# Nanobody substitutions against competence protein ComGD

The target was competence protein ComGD from Carnobacteriaceae: MIITFLFVIGIQFQKSALQDMTCQLFFEAFQEKLLYAQHQSIVTHQDSIVTVNMKTHEVYTNLALDKSLKVPRVLSGMTHAYCFSKDTGTLKRYDTFTSYTETYTYILHVQFGRGVCYLEKIKRY

The starting nanobody, numbered sequentially along the chain, was: QVQLQESGGGLVQAGGSLRLSCAVSGIIIEDYPMYWYRQAPGKQRELVAIIVDDDNTLYADSAKGRFTISRDNTKNTVYLQMDNLKPEDTAVYYCNAYRPGDGYWGQGTQVTVSS

Co-folded model of the target and the binder:
Amino acid sequence: MIITFLFVIGIQFQKSALQDMTCQLFFEAFQEKLLYAQHQSIVTHQDSIVTVNMKTHEVYTNLALDKSLKVPRVLSGMTHAYCFSKDTGTLKRYDTFTSYTETYTYILHVQFGRGVCYLEKIKRY
Amino acid sequence: QVQLQESGGGLVQAGGSLRLSCAVSGIIIEDYPMYWYRQAPGKQRELVAIIVDDDNTLYADSAKGRFTISRDNTKNTVYLQMDNLKPEDTAVYYCNAYRPGDGYWGQGTQVTVSS
Repeated sequence: MIITFLFVIGIQFQKSALQDMTCQLFFEAFQEKLLYAQHQSIVTHQDSIVTVNMKTHEVYTNLALDKSLKVPRVLSGMTHAYCFSKDTGTLKRYDTFTSYTETYTYILHVQFGRGVCYLEKIKRY
Repeated sequence: QVQLQESGGGLVQAGGSLRLSCAVSGIIIEDYPMYWYRQAPGKQRELVAIIVDDDNTLYADSAKGRFTISRDNTKNTVYLQMDNLKPEDTAVYYCNAYRPGDGYWGQGTQVTVSS
């Protein structure tokens, strides 16, 4: 009984760690898509829009030939959009994207400047 | 069948106001980011405003402070309130719903602002 209990706890810990890794890889890919859209707004002279659609679990842009990025199913949150101004690449509104699993809250801080996005991870209880 | 139908355009003097409506059928607007675009003669179609949620709106620089996007989910309708109109706002205004695999456009409504 005690050995079975410890084994089940070990399985749950490994599952939670795998979920966290999957989410962090997603946020890295999301950051790359944001930087790509910012660059495209400068070089194409058109506003670029990145949408994280939490109804369909997709991240996509208004850019031609864009390939959507899948949002991990374990993440919950509200749909959000980012718009980069033509020519300047300026983010029209600074904002955060907050999403969560059973274990963590993930706050993506989207900052204008050196193209830095910052992911904050907060343990949930 | 999905249909987006814009209305509320017309001729207005500079400094005036118009309210555009986009009545939507065949989809639920809560499930789609909703957009207003405009296209003036000889120009590319350009973004005016986005609504992804009641609290989450974005505007083109030319529209910021003068235009307001909103929606009424019970009427399945998107609005664009345009205040302090200028001759450079003259264009055909289009309502748009987009997500991968599902993109829909309205026919457009003409807005003409005289000096």

All structures and binding outcomes described here were computed rather than measured.

1. The first candidate changed the starting design from Y to M at position 35 and from L to G at position 58. Predicted affinity decreased sharply, and no reliable pose emerged. Binder Y35 had rested against target I49, and binder L58 against target A81, Y82 and R93. Lost packing at either site could have been responsible.

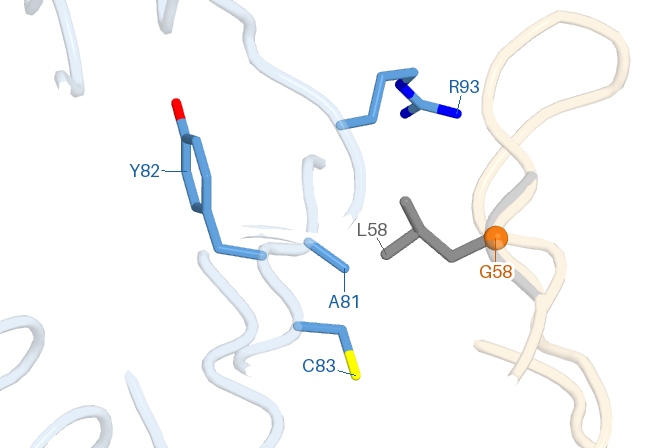
L to G at position 58, overlaid on the starting pose near target A81, Y82, C83 and R93, with the old side chain gray, the new orange and target residues blue. These views use one predicted model apiece and draw its polar contacts as dashes; some don't hold up in repeat predictions, and the text doesn't count them.

2. D to E at position 54 with N to D at position 56 was predicted to be tolerated, without displacing the starting design as the current lead. Position 54 made no lasting contact. Binder N56 had hydrogen-bonded to target H80 and R93. Aspartate kept the first bond, formed a salt bridge with R93 and bonded to the target's A81 backbone, but repulsion from nearby target D95 may have offset these gains.

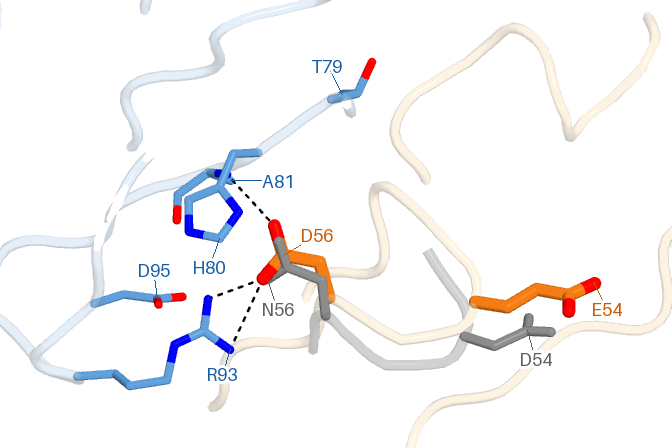
N to D at position 56 and D to E at position 54, with target H80, A81, R93 and D95.

3. Y to F at position 35 and D to G at position 53 were together computed to be strongly unfavorable. The binder lost a hydroxyl near target I49 and a carboxylate that had only grazed target M78. With no dependable pose, the cause remained unclear.

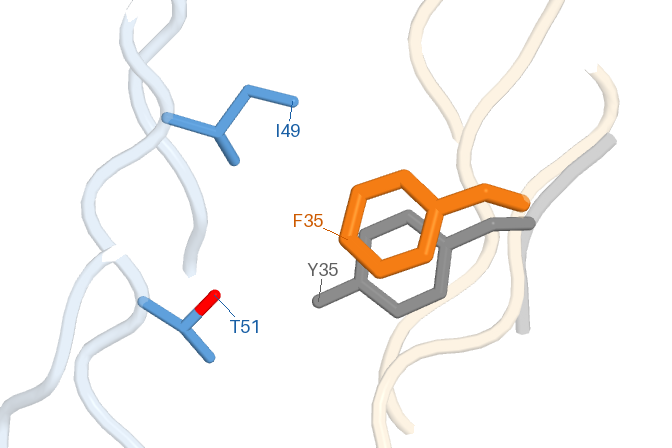
Y to F at position 35, beside target I49 and T51.

4. Combining I to D at position 50 with Y to R at position 59 was predicted to impair binding severely, and the complex could not be modelled reliably. Binder I50 had packed against target I49, an unsuitable neighbor for a charge, whereas binder Y59 had scarcely reached target K92. Position 50 was therefore the likelier culprit.

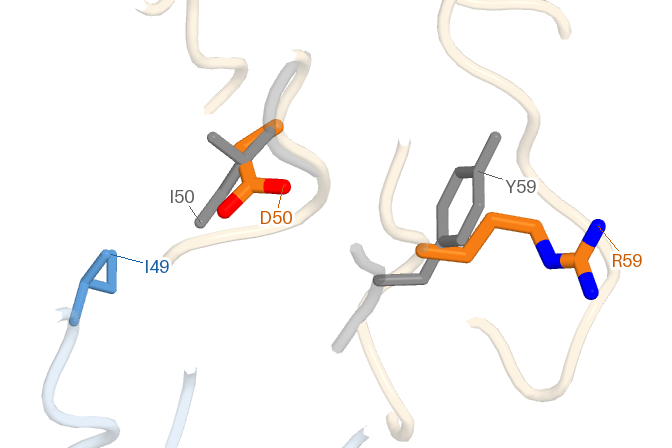
I to D at position 50 and Y to R at position 59, overlaid on the lead's pose with target I49.

5. On its own, R to D at position 99 was predicted to be highly damaging and gave no trustworthy pose. The long arginine in CDR3 had lain against target T56 and Y60. A short, oppositely charged side chain probably could not replace that contact.

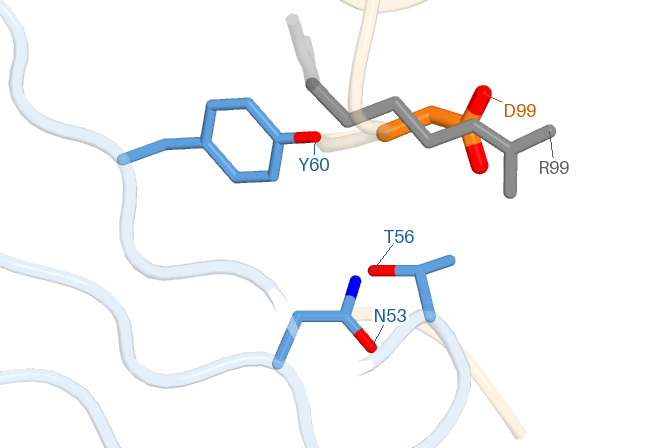
R to D at position 99, near target N53, T56 and Y60.

6. With N to Q at position 56 and P to I at position 100, predicted affinity decreased. Binder Q56 kept the hydrogen bond to target H80 but lost the one to R93. Binder I100 preserved proline's contacts with target E58 and Y60 and added S68. The lost link to R93 was one possible explanation.

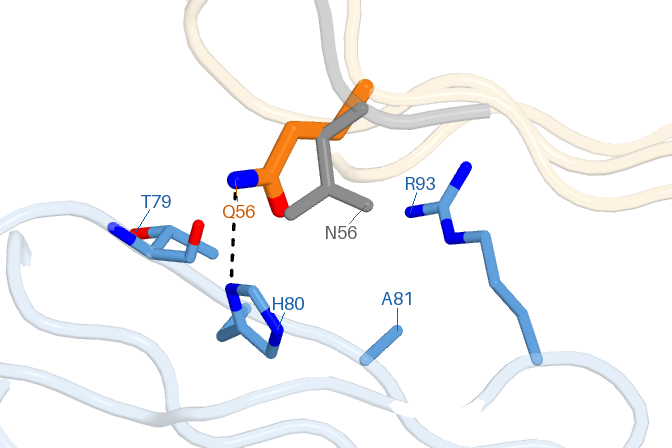
N to Q at position 56, near target T79, H80, A81 and R93.

7. I to L at position 50, paired with Y to T at position 98, was computed to be very unfavorable, leaving no credible pose. Binder Y98 had packed against target Y60 and made a backbone hydrogen bond with it. Removing that ring, or reshaping the side chain facing target I49, may have spoiled the fit.

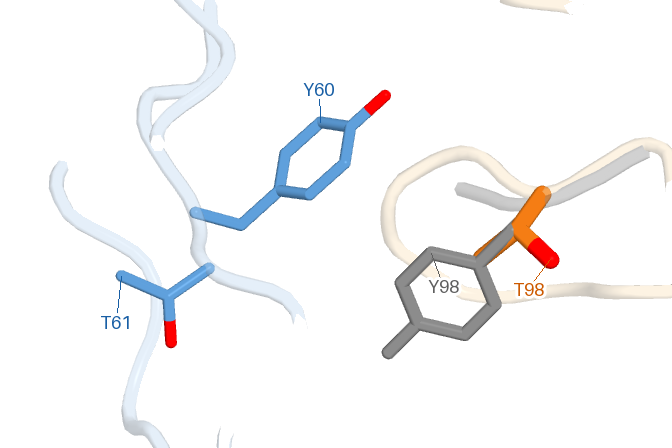
Y to T at position 98, overlaid on the lead's pose beside target Y60 and T61.

8. The single substitution P to T at position 33 was predicted to impair binding. Proline had lightly brushed target T51, N53 and Y60, while threonine hydrogen-bonded to T51 and Y60, and binder V52 reached target A81. These added contacts did not explain the decline; proline's rigidity may have mattered more to CDR1.

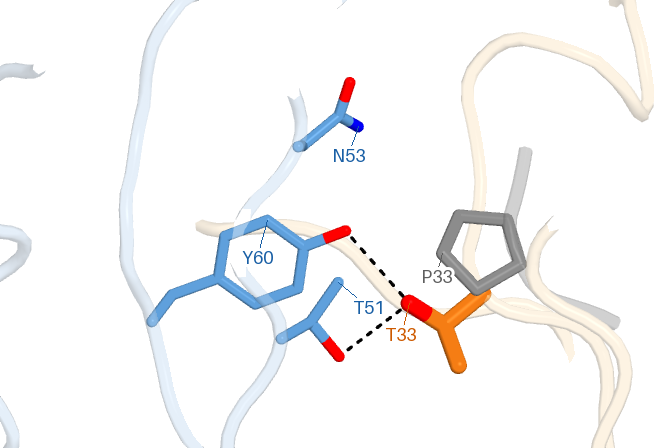
P to T at position 33, with target T51, N53 and Y60.

9. Predicted affinity decreased with I to Y at position 50 and D to Y at position 53. Binder Y50 still met target I49 and bonded to T51, and binder Y53 reached target K55. New contacts appeared at target Y60 and N62, but neighboring CDR2 residues lost links to target T79, H80 and R93, suggesting that the larger rings had shifted the binder.

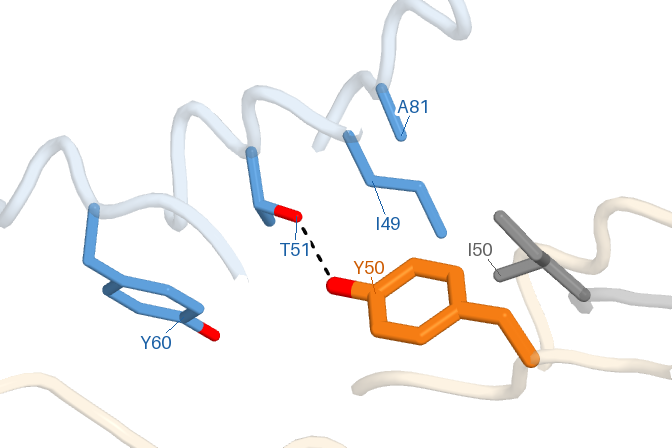
I to Y at position 50, among target I49, T51, Y60 and A81.

10. N to F at position 56 was computed to be neutral and was not retained. The ring exchanged asparagine's hydrogen bonds for packing against target H80, A81 and R93. Nonpolar contact apparently compensated for the polar bonds.

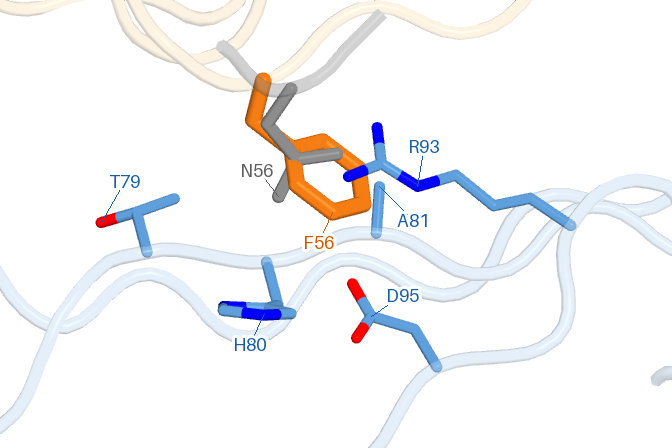
N to F at position 56, near target H80, A81, R93 and D95.

11. P to R at position 33 was predicted to be severely damaging, and no convincing pose was found. Like threonine, arginine removed proline's backbone constraint. It probably also brought too much bulk to the space beside target T51 and Y60.

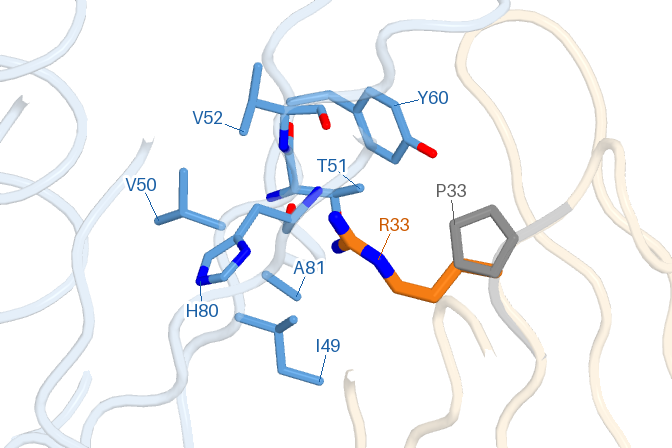
P to R at position 33, overlaid on the lead's pose near target I49, T51, Y60 and A81.

12. Y to H at position 32 with L to I at position 58 was predicted to be advantageous, and this candidate became the current lead. Binder H32 lightly touched target N53, T56 and Y60, where tyrosine had made no stable contact. Binder I58 kept target A81 and R93 and traded Y82 for K92, although binder N56 lost its bond to target H80. Either substitution could have supplied the benefit.

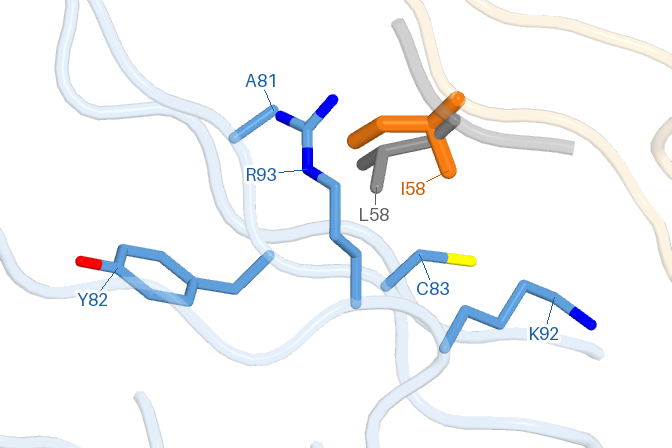
L to I at position 58, with target A81, Y82, K92 and R93.

13. Predicted affinity was essentially unchanged by I to S at position 28 and P to G at position 100, so the current lead stood. Position 28 had no regular target contact in either form. Glycine gave up proline's packing on target Y60 and S68, which suggested that this packing was dispensable.

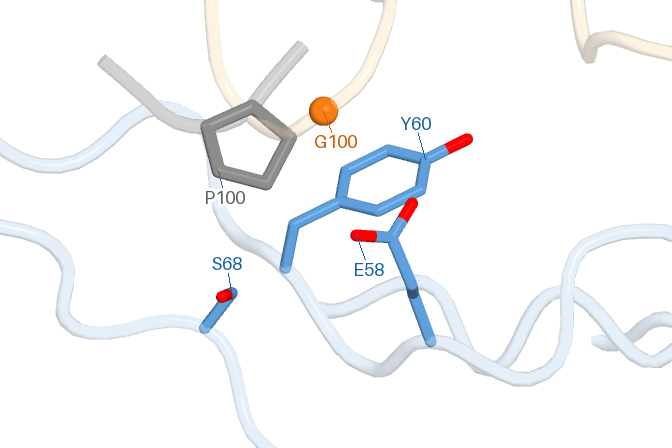
P to G at position 100, near target E58, Y60 and S68.

14. Y to F at position 35 with I to V at position 50 was computed to be unfavorable. Binder F35 still packed against target I49, but the shorter V50 hardly reached it. Thinner hydrophobic contact was a plausible cause, as was the missing hydroxyl, which the third candidate had also lacked.

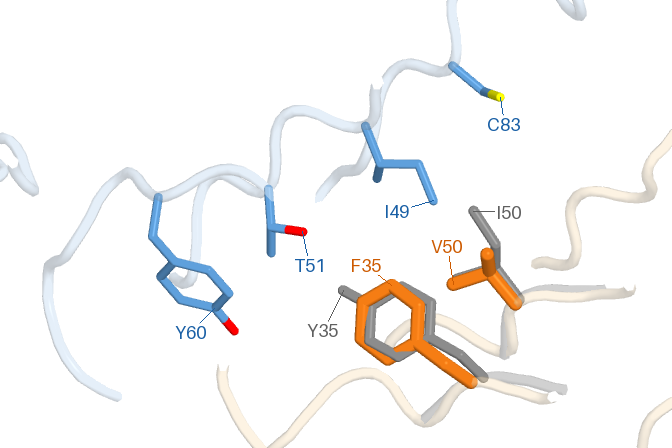
Y to F at position 35 and I to V at position 50, near target I49, T51 and Y60.

15. N to Y at position 56 and P to R at position 100 were predicted to improve binding, and both entered the current lead. In place of asparagine's one remaining bond, to target R93, tyrosine packed against target H80 and R93 and hydrogen-bonded to D95 and the A81 backbone. It thus combined the ring packing seen with phenylalanine with polar bonding. Binder R100 left target Y60 but bonded to S68, and binder Y35 gained a bond to target T51, so tyrosine could not be given sole credit.

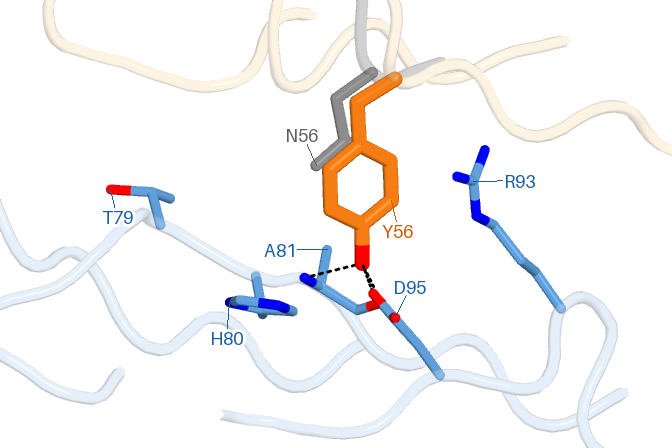
N to Y at position 56, with target H80, A81, R93 and D95.

16. Predicted affinity increased with T to K at position 57, which was carried forward. Threonine's backbone had bonded to target R93, whereas lysine only grazed it, so the benefit was probably indirect. Binder H32 settled against target T56, binder Q44 reached target Q46, and the binder's G101 backbone bonded to target E58, while binder R100 lost its bond to target S68.

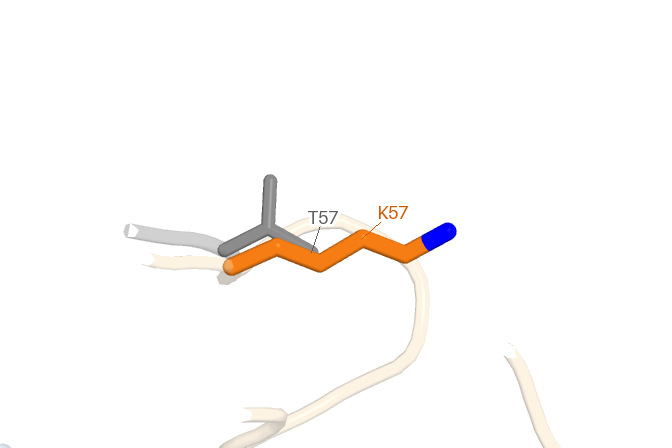
T to K at position 57, with no target residue near enough to be drawn.

17. Y to F at position 98 was predicted to be damaging. Phenylalanine extended the contact with target Y60 to I49, T61 and N62, and other contacts formed at target K55, C83 and K92. However, binder H32, P33 and Y35 lost their links to target T56, T79 and T51, respectively. Removing the hydroxyl seemed to have reseated the binder at CDR1's expense.

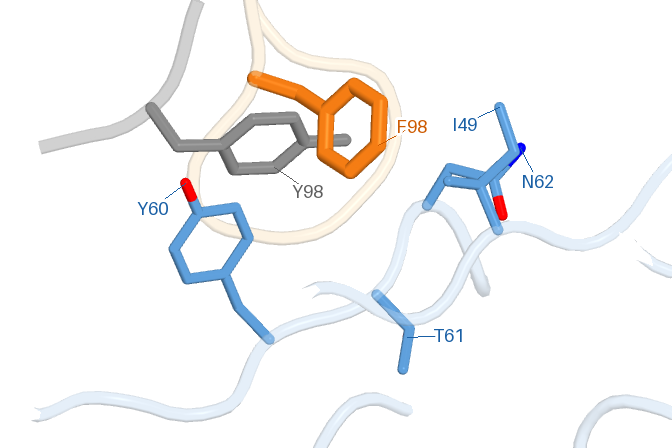
Y to F at position 98, among target I49, Y60, T61 and N62.

18. V to Y at position 52 was computed to be markedly unfavorable, with no reliable pose. Valine had fitted against target T79, where a large aromatic ring probably lacked room.

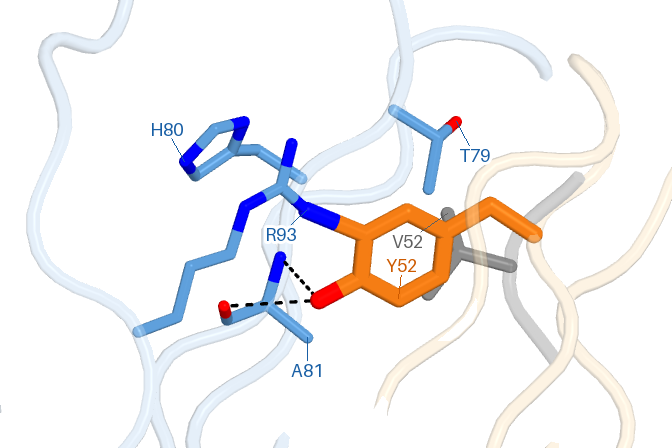
V to Y at position 52, near target T79, H80, A81 and R93.

19. With I to Y at position 58 and G to T at position 101, predicted affinity decreased greatly. Binder Y58 kept isoleucine's contacts, added target C83 and bonded to the target's A81 backbone, and binder R99 engaged target E58 and Y60. Yet binder T101 lost glycine's backbone bond to E58, while binder H32 and Y98 left target T56 and Y60. These losses apparently outweighed the gains, though neither substitution was tested alone.

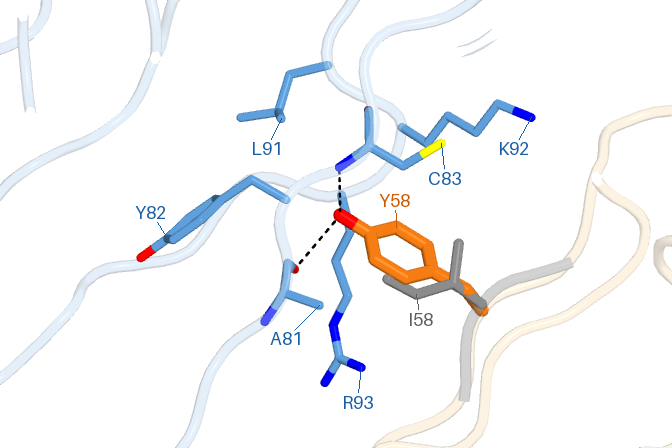
I to Y at position 58, with target A81, C83, K92 and R93.

Candidate 16 was the best overall, with a confidently modelled interface and far higher predicted affinity than the start. It carried H32, Y56, K57, I58 and R100: QVQLQESGGGLVQAGGSLRLSCAVSGIIIEDHPMYWYRQAPGKQRELVAIIVDDDYKIYADSAKGRFTISRDNTKNTVYLQMDNLKPEDTAVYYCNAYRRGDGYWGQGTQVTVSS

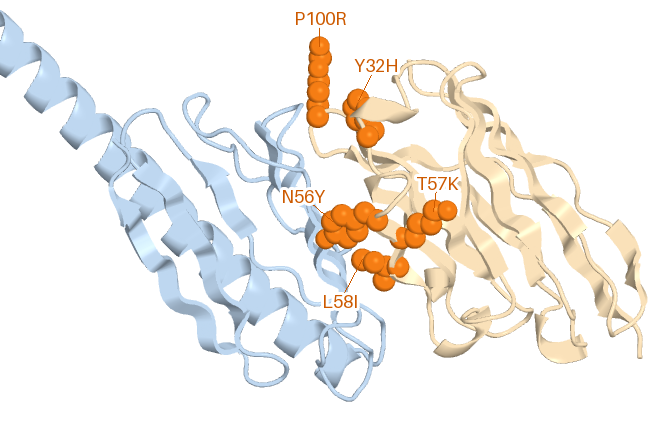
The final complex, with the target pale blue, the binder pale orange and substituted side chains as orange spheres.

The predictions favored a binder that covered target I49 with Y35, L47 and I50, and met target Y60 with Y98. Tyrosine was preferred at both 35, where it bonded to target T51, and 98. Compact P33 and V52 suited the surface around target T51 and T79. Near target H80, A81, K92, R93 and D95, the best combination was a hydrogen-bonding aromatic at binder position 56 and a branched aliphatic at 58, with lysine at 57 apparently helping indirectly.

Around this core, the favored model placed binder H32 against target T56, formed salt bridges from binder D31 and E46 to target K55 and K86, and bonded the backbone of binder R100 and G101 to target E58. The predictions argued against replacing P33, enlarging V52, removing the hydroxyl of Y98 or making position 99 acidic. Every candidate that altered Y35 or I50 also fared worse, although always alongside a second substitution. Additional contacts were no reliable guide to predicted affinity, particularly when they displaced existing ones.